# Redesigning a minibinder for a PB1 domain

The target was a PB1 domain-containing protein from Pentapetalae.

Target sequence: MEVKAIEVKKIIAICQSGGEFVTNKDGSLSYSGGEAFAIDIDQHTQLNDFKSEIAEMFDFSVDNMIIKYFLPGNKKTLITISKDKDLQRMVNFLGDSVTVDVFIMPEEAAARNVSNMPASRAGRLCRKQ

Starting binder: SLMRRFRRLARRVWNRASPLDRRLVNFVRRIAREAGGDENLSPEEKKLIRAVMKYLKRKYLGQ

A model of the two together, with the target as the first chain:
């Protein structure tokens, strides 16, 4: 079986943090505000390496980082990337695309539903290196 | 202007750019074309374009 040596799936992850999700009239979500960095990944990228690069770009700690992306073709459902297999699955599903939006939030901000400004609370988040 | 700077950067890196990164450059060009000009870009589109510029500078120009 030699088919697997032919396809290398690569995609540009547009990693966004510091903003908020806004519900549109049709129930879909938009991400407003914050900042974005692009990171290239492939189907062999390990989650810890991806997290380390994100942490470097956003000056975050790698601890308690929550990563989500939208279900393909659907701007209403966010899928959490918790393990290497989740990242691999995302790349495999979306590797024919040029980019994928991924959203980065601290674990405390992901659990909160009162304040919509997770990055604005830098004093509570991992500010020091 | 943002897209003028982007196009200048894209030209500098194009010959060394990977196939994926060339597709990325063309993706950004399409965003600007469909907006109808730099002043019509949304804040979200500008954020994306700036992220791509930083990525290309980091990867190809050592920034």
């Amino acid at each position: 079986m030699e088919v697997k040596a032919i396809e290398v799936k690569k995609i540009i992850a547009i990693c966004q943090s510091g903003g908020e999700f806004v519900t549109n009239k049709d129930g879909s979500l938009s991400y407003s505000g914050g900042e974005a960095f692009a990171i290239d990944i492939d189907q062999h990228t390990q989650l810890n390496d991806f997290k380390s690069e994100i942490a470097e770009m956003f000056d975050f700690s790698v601890d308690n980082m929550i990563i989500k992306y939208f279900l393909p073709g659907n701007k209403k459902t966010l899928i959490t990337i918790s393990k290497d297999k989740d990242l691999q699955r995302m790349v495999n599903f979306l590797g024919d695309s040029v980019t994928v939006d991924v959203f980065i939030m601290p674990e405390e901000a992901a659990a909160r539903n009162v304040s919509n400004m997770p990055a604005s609370r830098a004093g509570r988040l991992c500010r020091k290196q | 202007s943002l897209m003028r700077r982007f196009r200048r950067l894209a030209r500098r890196v194009w010959n060394r750019a990977s196939p994926l990164d060339r597709r990325l450059v063309n993706f950004v060009r399409r965003i600007a074309r469909e907006a109808g000009g730099d002043e019509n870009l949304s804040p979200e589109e500008k954020k994306l374009i700036r992220a791509v510029m930083k990525y290309l500078k980091r990867k190809y120009l050592g920034q």

Every structure and outcome here was predicted by computation, and none was measured.

## A51L and K54M

With A51L and K54M, the modelled complex seemed far more loosely bound, and the binder found no reliable placement. Its A51 had sat against target A36 and F37, and its K54 against F37. Leucine may have overfilled the alanine's space, though this round could not separate the changes.

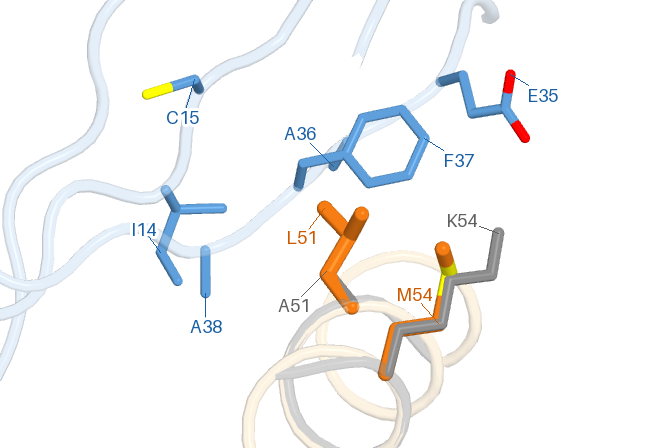
A51L and K54M overlaid on the earlier pose near target A36 and F37, with old side chains gray, new ones orange and the target blue. Only one of the repeated predictions is pictured each time, with dashes for its possible hydrogen bonds; the discussion ignores those that don't recur across predictions.

## K47G

Under K47G, the predicted interface became much weaker, with no dependable pose. The lysine, on binder helix 3, had hydrogen-bonded to target Q16 and the G33 backbone while lying along E35 and A36. Glycine offers no side chain for any of that, and can also loosen a helix.

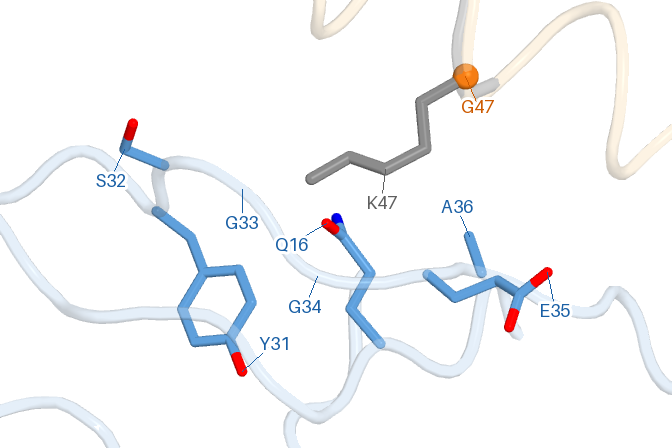
K47G overlaid on the earlier pose near target Q16, G33, E35 and A36.

## K59E

For K59E, predicted affinity went sharply down. Binder K59 had formed a salt bridge with target D40, so the charge reversal probably turned attraction into repulsion. The model could no longer settle on a pose.

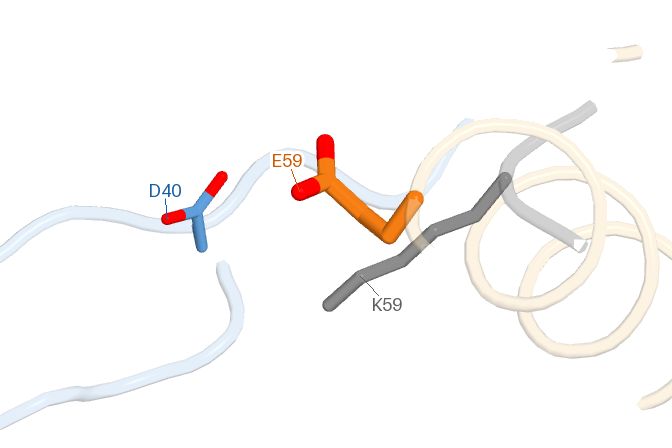
K59E beside target D40.

## L20Y and K47Q

In the L20Y and K47Q variant, the binder's predicted hold was much weaker and its position uncertain. Its L20 had rested on target K10, I11 and I12, where tyrosine may have been too bulky. Glutamine at 47 could still donate hydrogen bonds, but lacked lysine's reach and charge. Either change could have been responsible.

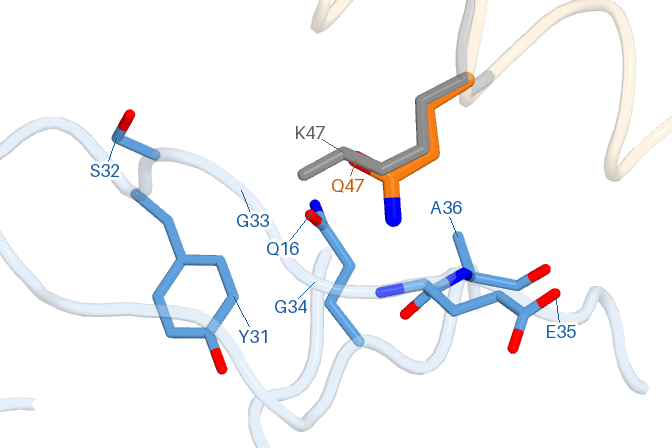
K47Q overlaid on the earlier pose near target Q16, G33 and E35.

## R11A, F27K and G37R

With R11A, F27K and G37R, the modelled complex seemed far more tightly bound, and this became the working design. On binder helix 2, F27 had touched target V98 and T99. The lysine kept the T99 contact and added a hydrogen bond to it, while binder Y55 gained one to target D40.

A polar partner plausibly suited the threonine. Binder positions 11 and 37 had no lasting target contact before or after, but they changed too, so we could not credit the lysine alone.

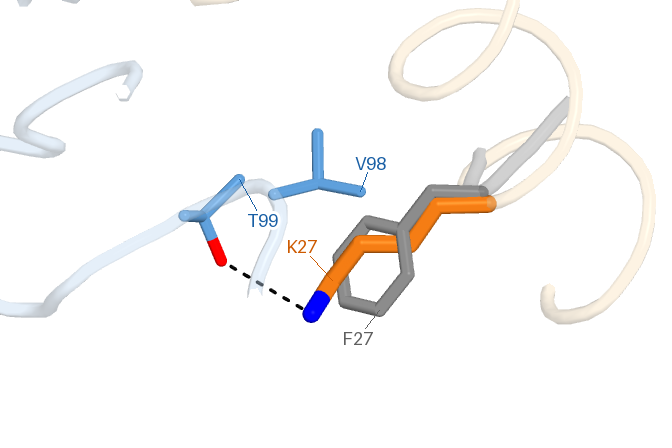
F27K beside target V98 and T99.

## D21Y

Under D21Y, the predicted interface became neither stronger nor weaker, so D21 stayed. Tyrosine removed a negative charge near target D40, but made no lasting contact itself, and binder L20 lost touch with target I11. Perhaps those effects cancelled.

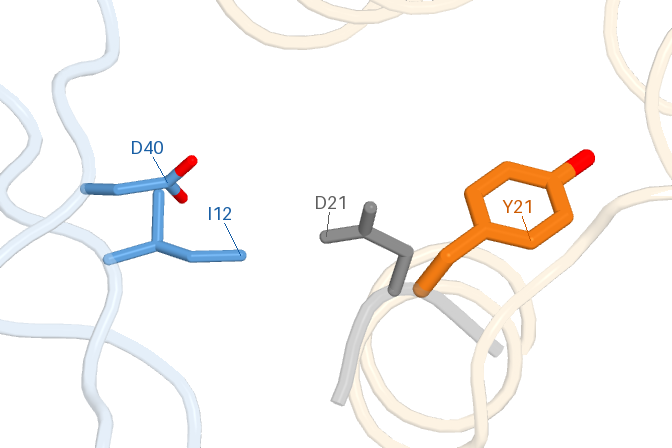
D21Y near target I12 and D40.

## R23V, Y55N and K59N

For R23V, Y55N and K59N, predicted affinity fell steeply, and no clear pose emerged. Binder R23 had hydrogen-bonded to the target's D96 backbone and leaned on V98. Binder Y55 had covered target I12, A38 and D40, and both it and K59 had made polar links to D40. The shorter replacements probably could not reach these partners.

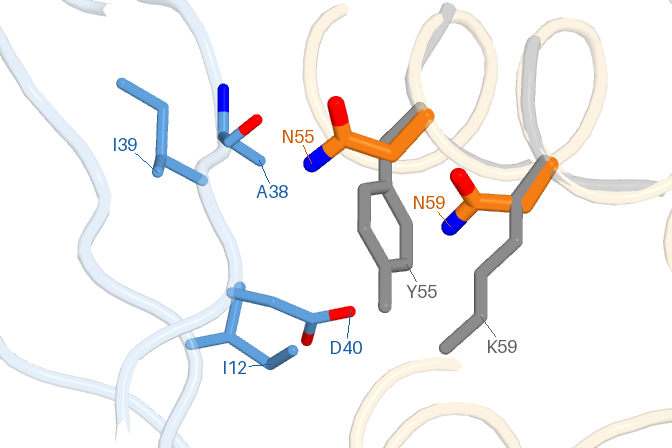
Y55N and K59N overlaid on the earlier pose near target I12, A38 and D40.

## L20E, R23Y and R58V

In the L20E, R23Y and R58V variant, the predicted hold was far weaker, without a trustworthy pose. Glutamate brought charge to a binder position facing hydrophobic target I11, I12 and V98. Also gone were the arginines that had reached the target's D96 backbone and M57. Any of these could have contributed.

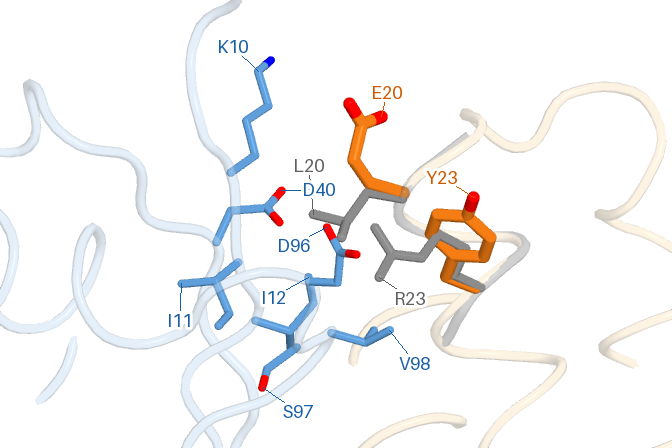
L20E and R23Y overlaid on the earlier pose near target I11, I12, D96 and V98.

## R22K

With R22K, the modelled complex seemed more loosely bound, so the arginine stayed. The change preserved the charge on binder helix 2, and neither residue consistently touched the target. The contacts left this loss unexplained.

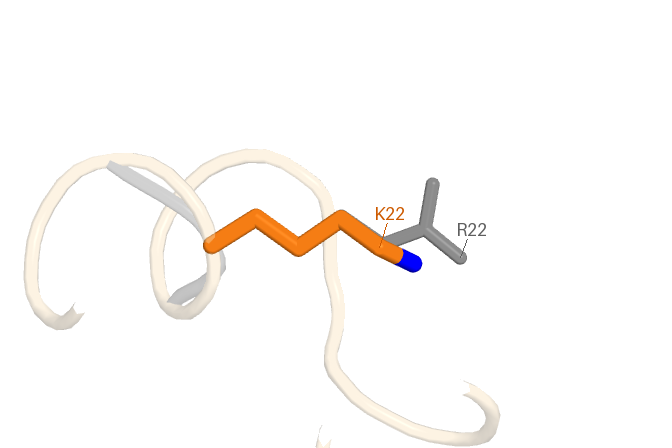
R22K, with no target residue close enough to draw.

## A32M

Under A32M, the predicted interface became stronger, and the change joined the working design. Neither residue at this helix 2 position kept contact with the target, and binder Y55 actually lost its hydrogen bond to target D40. Methionine might have improved the binder's internal packing, but the contacts gave no explanation.

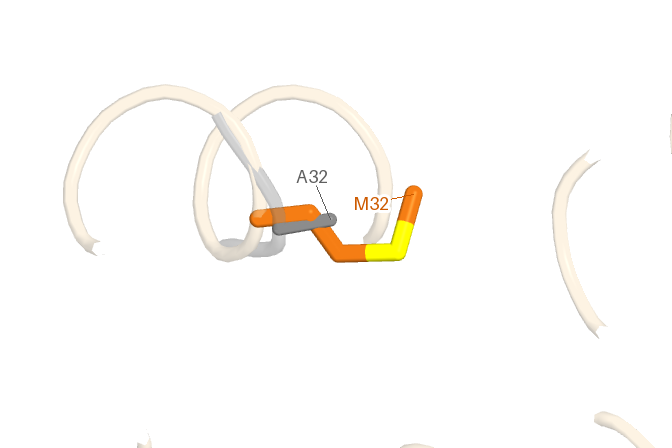
A32M, with no target residue within drawing range.

## K54A

For K54A, predicted affinity stayed about level, and we kept the lysine. Alanine gave up the contact with target F37, which therefore seemed dispensable. That made leucine at binder position 51 the likelier problem in the first round, although methionine at 54 was never tested alone.

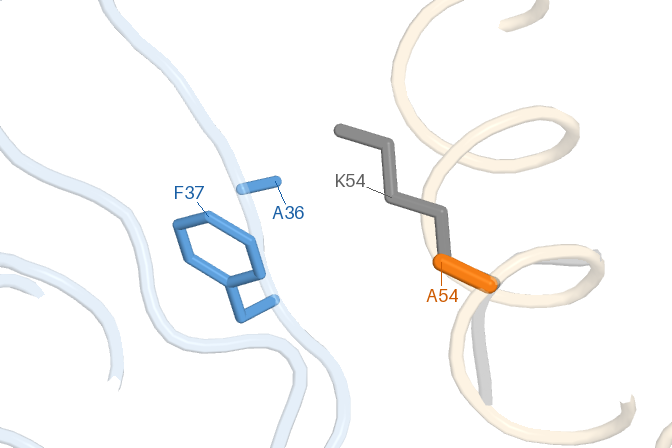
K54A beside target A36 and F37.

## R23D, K27V and Y55M

In the R23D, K27V and Y55M variant, the predicted hold was much weaker and the pose unresolved. Aspartate could not replace arginine as a hydrogen-bond donor to the target's D96 backbone. Valine shortened the side chain facing target T99, and methionine removed the ring over I12 and A38. Their separate costs remained unknown.

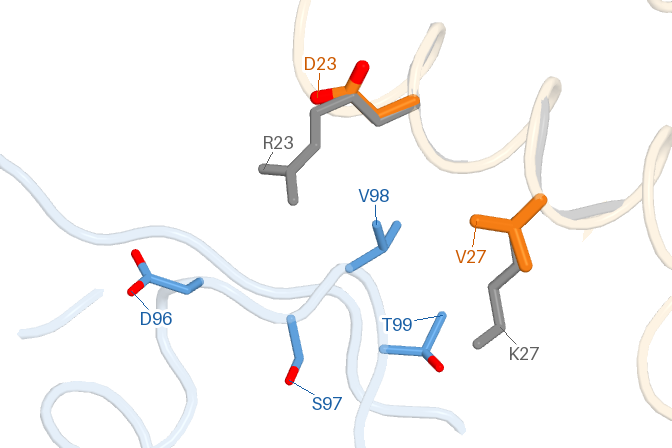
R23D and K27V overlaid on the earlier pose near target D96, V98 and T99.

## L20R, K27L and Y55E

With L20R, K27L and Y55E, the modelled complex seemed far looser, with no convincing arrangement. Binder L20 and Y55 had both covered target I12, and both became charged, the glutamate probably close to acidic D40. Leucine also replaced the lysine touching target T99. Lost hydrophobic packing was one plausible cause.

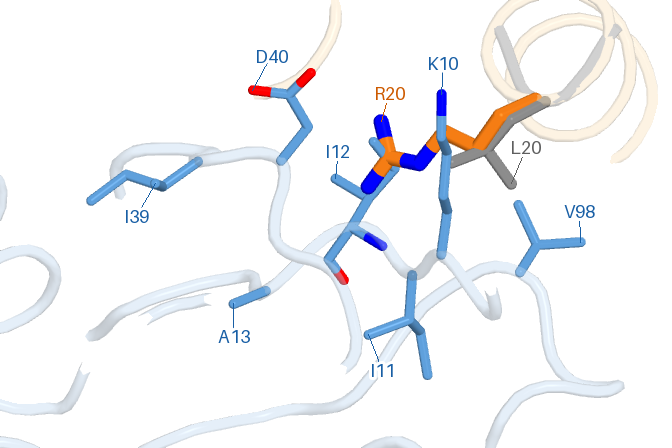
L20R overlaid on the earlier pose near target K10, I11, I12 and V98.

## R23W

Under R23W, the predicted interface became much weaker, and the binder lacked a definite position. Here position 23 changed alone. A rigid tryptophan probably could not both lie along target V98 and reach the D96 backbone as the flexible arginine had.

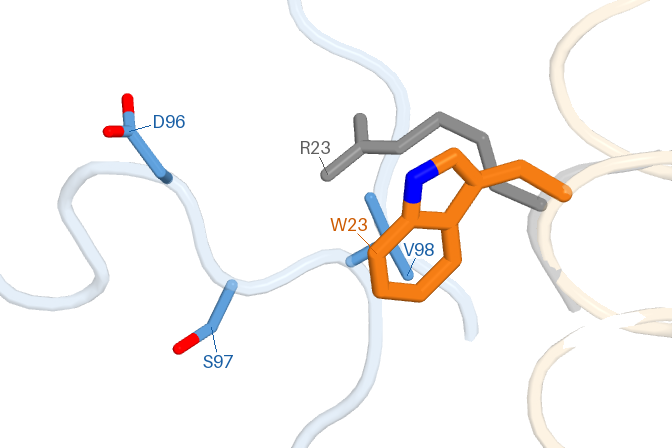
R23W near target D96, S97 and V98.

## L24M, K47E and L48S

For L24M, K47E and L48S, predicted affinity dropped heavily, leaving the pose in doubt. Binder L24 had nestled against target I12 and V98, and L48 against I14, which a small polar serine would cover poorly. Glutamate at 47 removed a hydrogen-bond donor and put negative charge near target E35. No single change could be blamed.

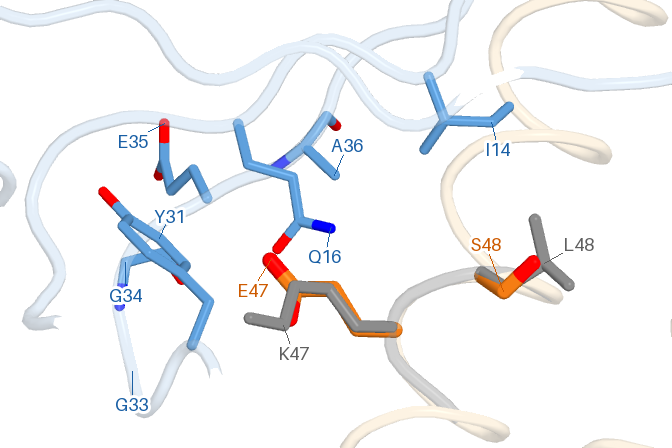
K47E and L48S overlaid on the earlier pose near target I14, Q16 and E35.

## D21Q and L48F

In the D21Q and L48F variant, the predicted hold was stronger, and both changes entered the working design. Binder D21 had only grazed target I12, and glutamine made no lasting contact. Phenylalanine kept leucine's contact with target I14 and extended to T99. Binder K54 gained a hydrogen bond to the target's A36 backbone, and Y55 recovered its bond to D40.

The larger ring may have filled the interface better, though the glutamine could also have helped.

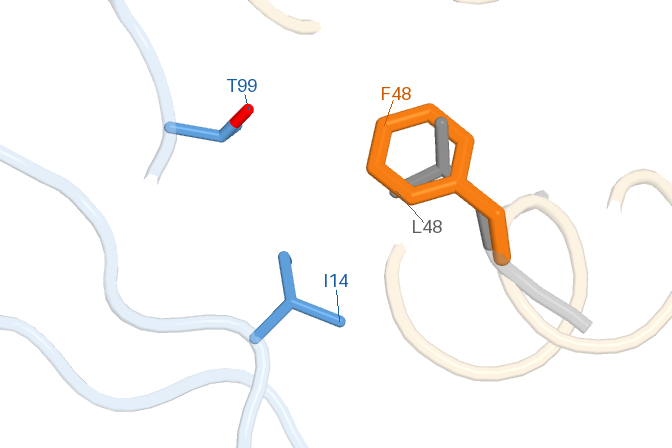
L48F beside target I14 and T99.

## The resulting design

That variant was the best overall, carrying R11A, D21Q, F27K, A32M, G37R and L48F. It had a confidently modelled interface and was predicted to bind far better than the starting design.

Final binder: SLMRRFRRLAARVWNRASPLQRRLVNKVRRIMREAGRDENLSPEEKKFIRAVMKYLKRKYLGQ

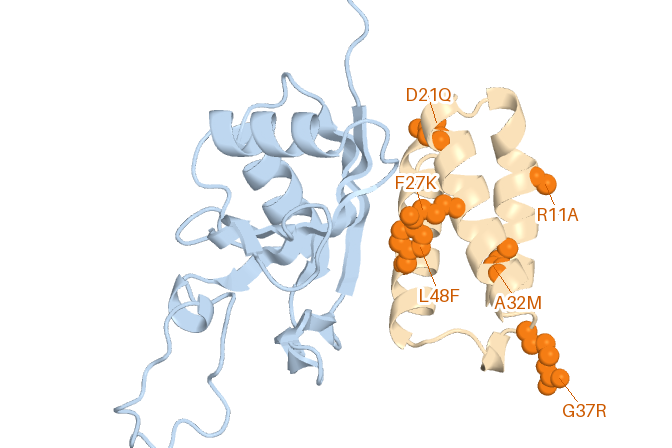
The final complex, with the target pale blue, the binder pale orange and the changed side chains as orange spheres.

## What this target wants from a binder

The predictions favored long, positive side chains at three binder positions: R23 for the target's D96 backbone, K47 for Q16 and the G33 backbone, and K59 for D40. A single change at each sharply reduced predicted binding.

They also favored hydrophobic cover for target I12, I14 and V98, supplied by binder L20, L24, F48 and Y55. Small A51 fitted against target A36 and F37, and R58 reached M57 and the A38 backbone. Support for these choices came from contacts and combined changes, so it was less direct. Binder K54 tolerated alanine, while K27 arrived with a large gain but was not among the final contacts.

The predictions argued against acidic residues facing target D40 and, more tentatively, E35 or D96, as well as against charge over I12 and extra bulk at binder position 51. Away from the interface, they favored binder R22 and M32, for reasons the contacts did not reveal.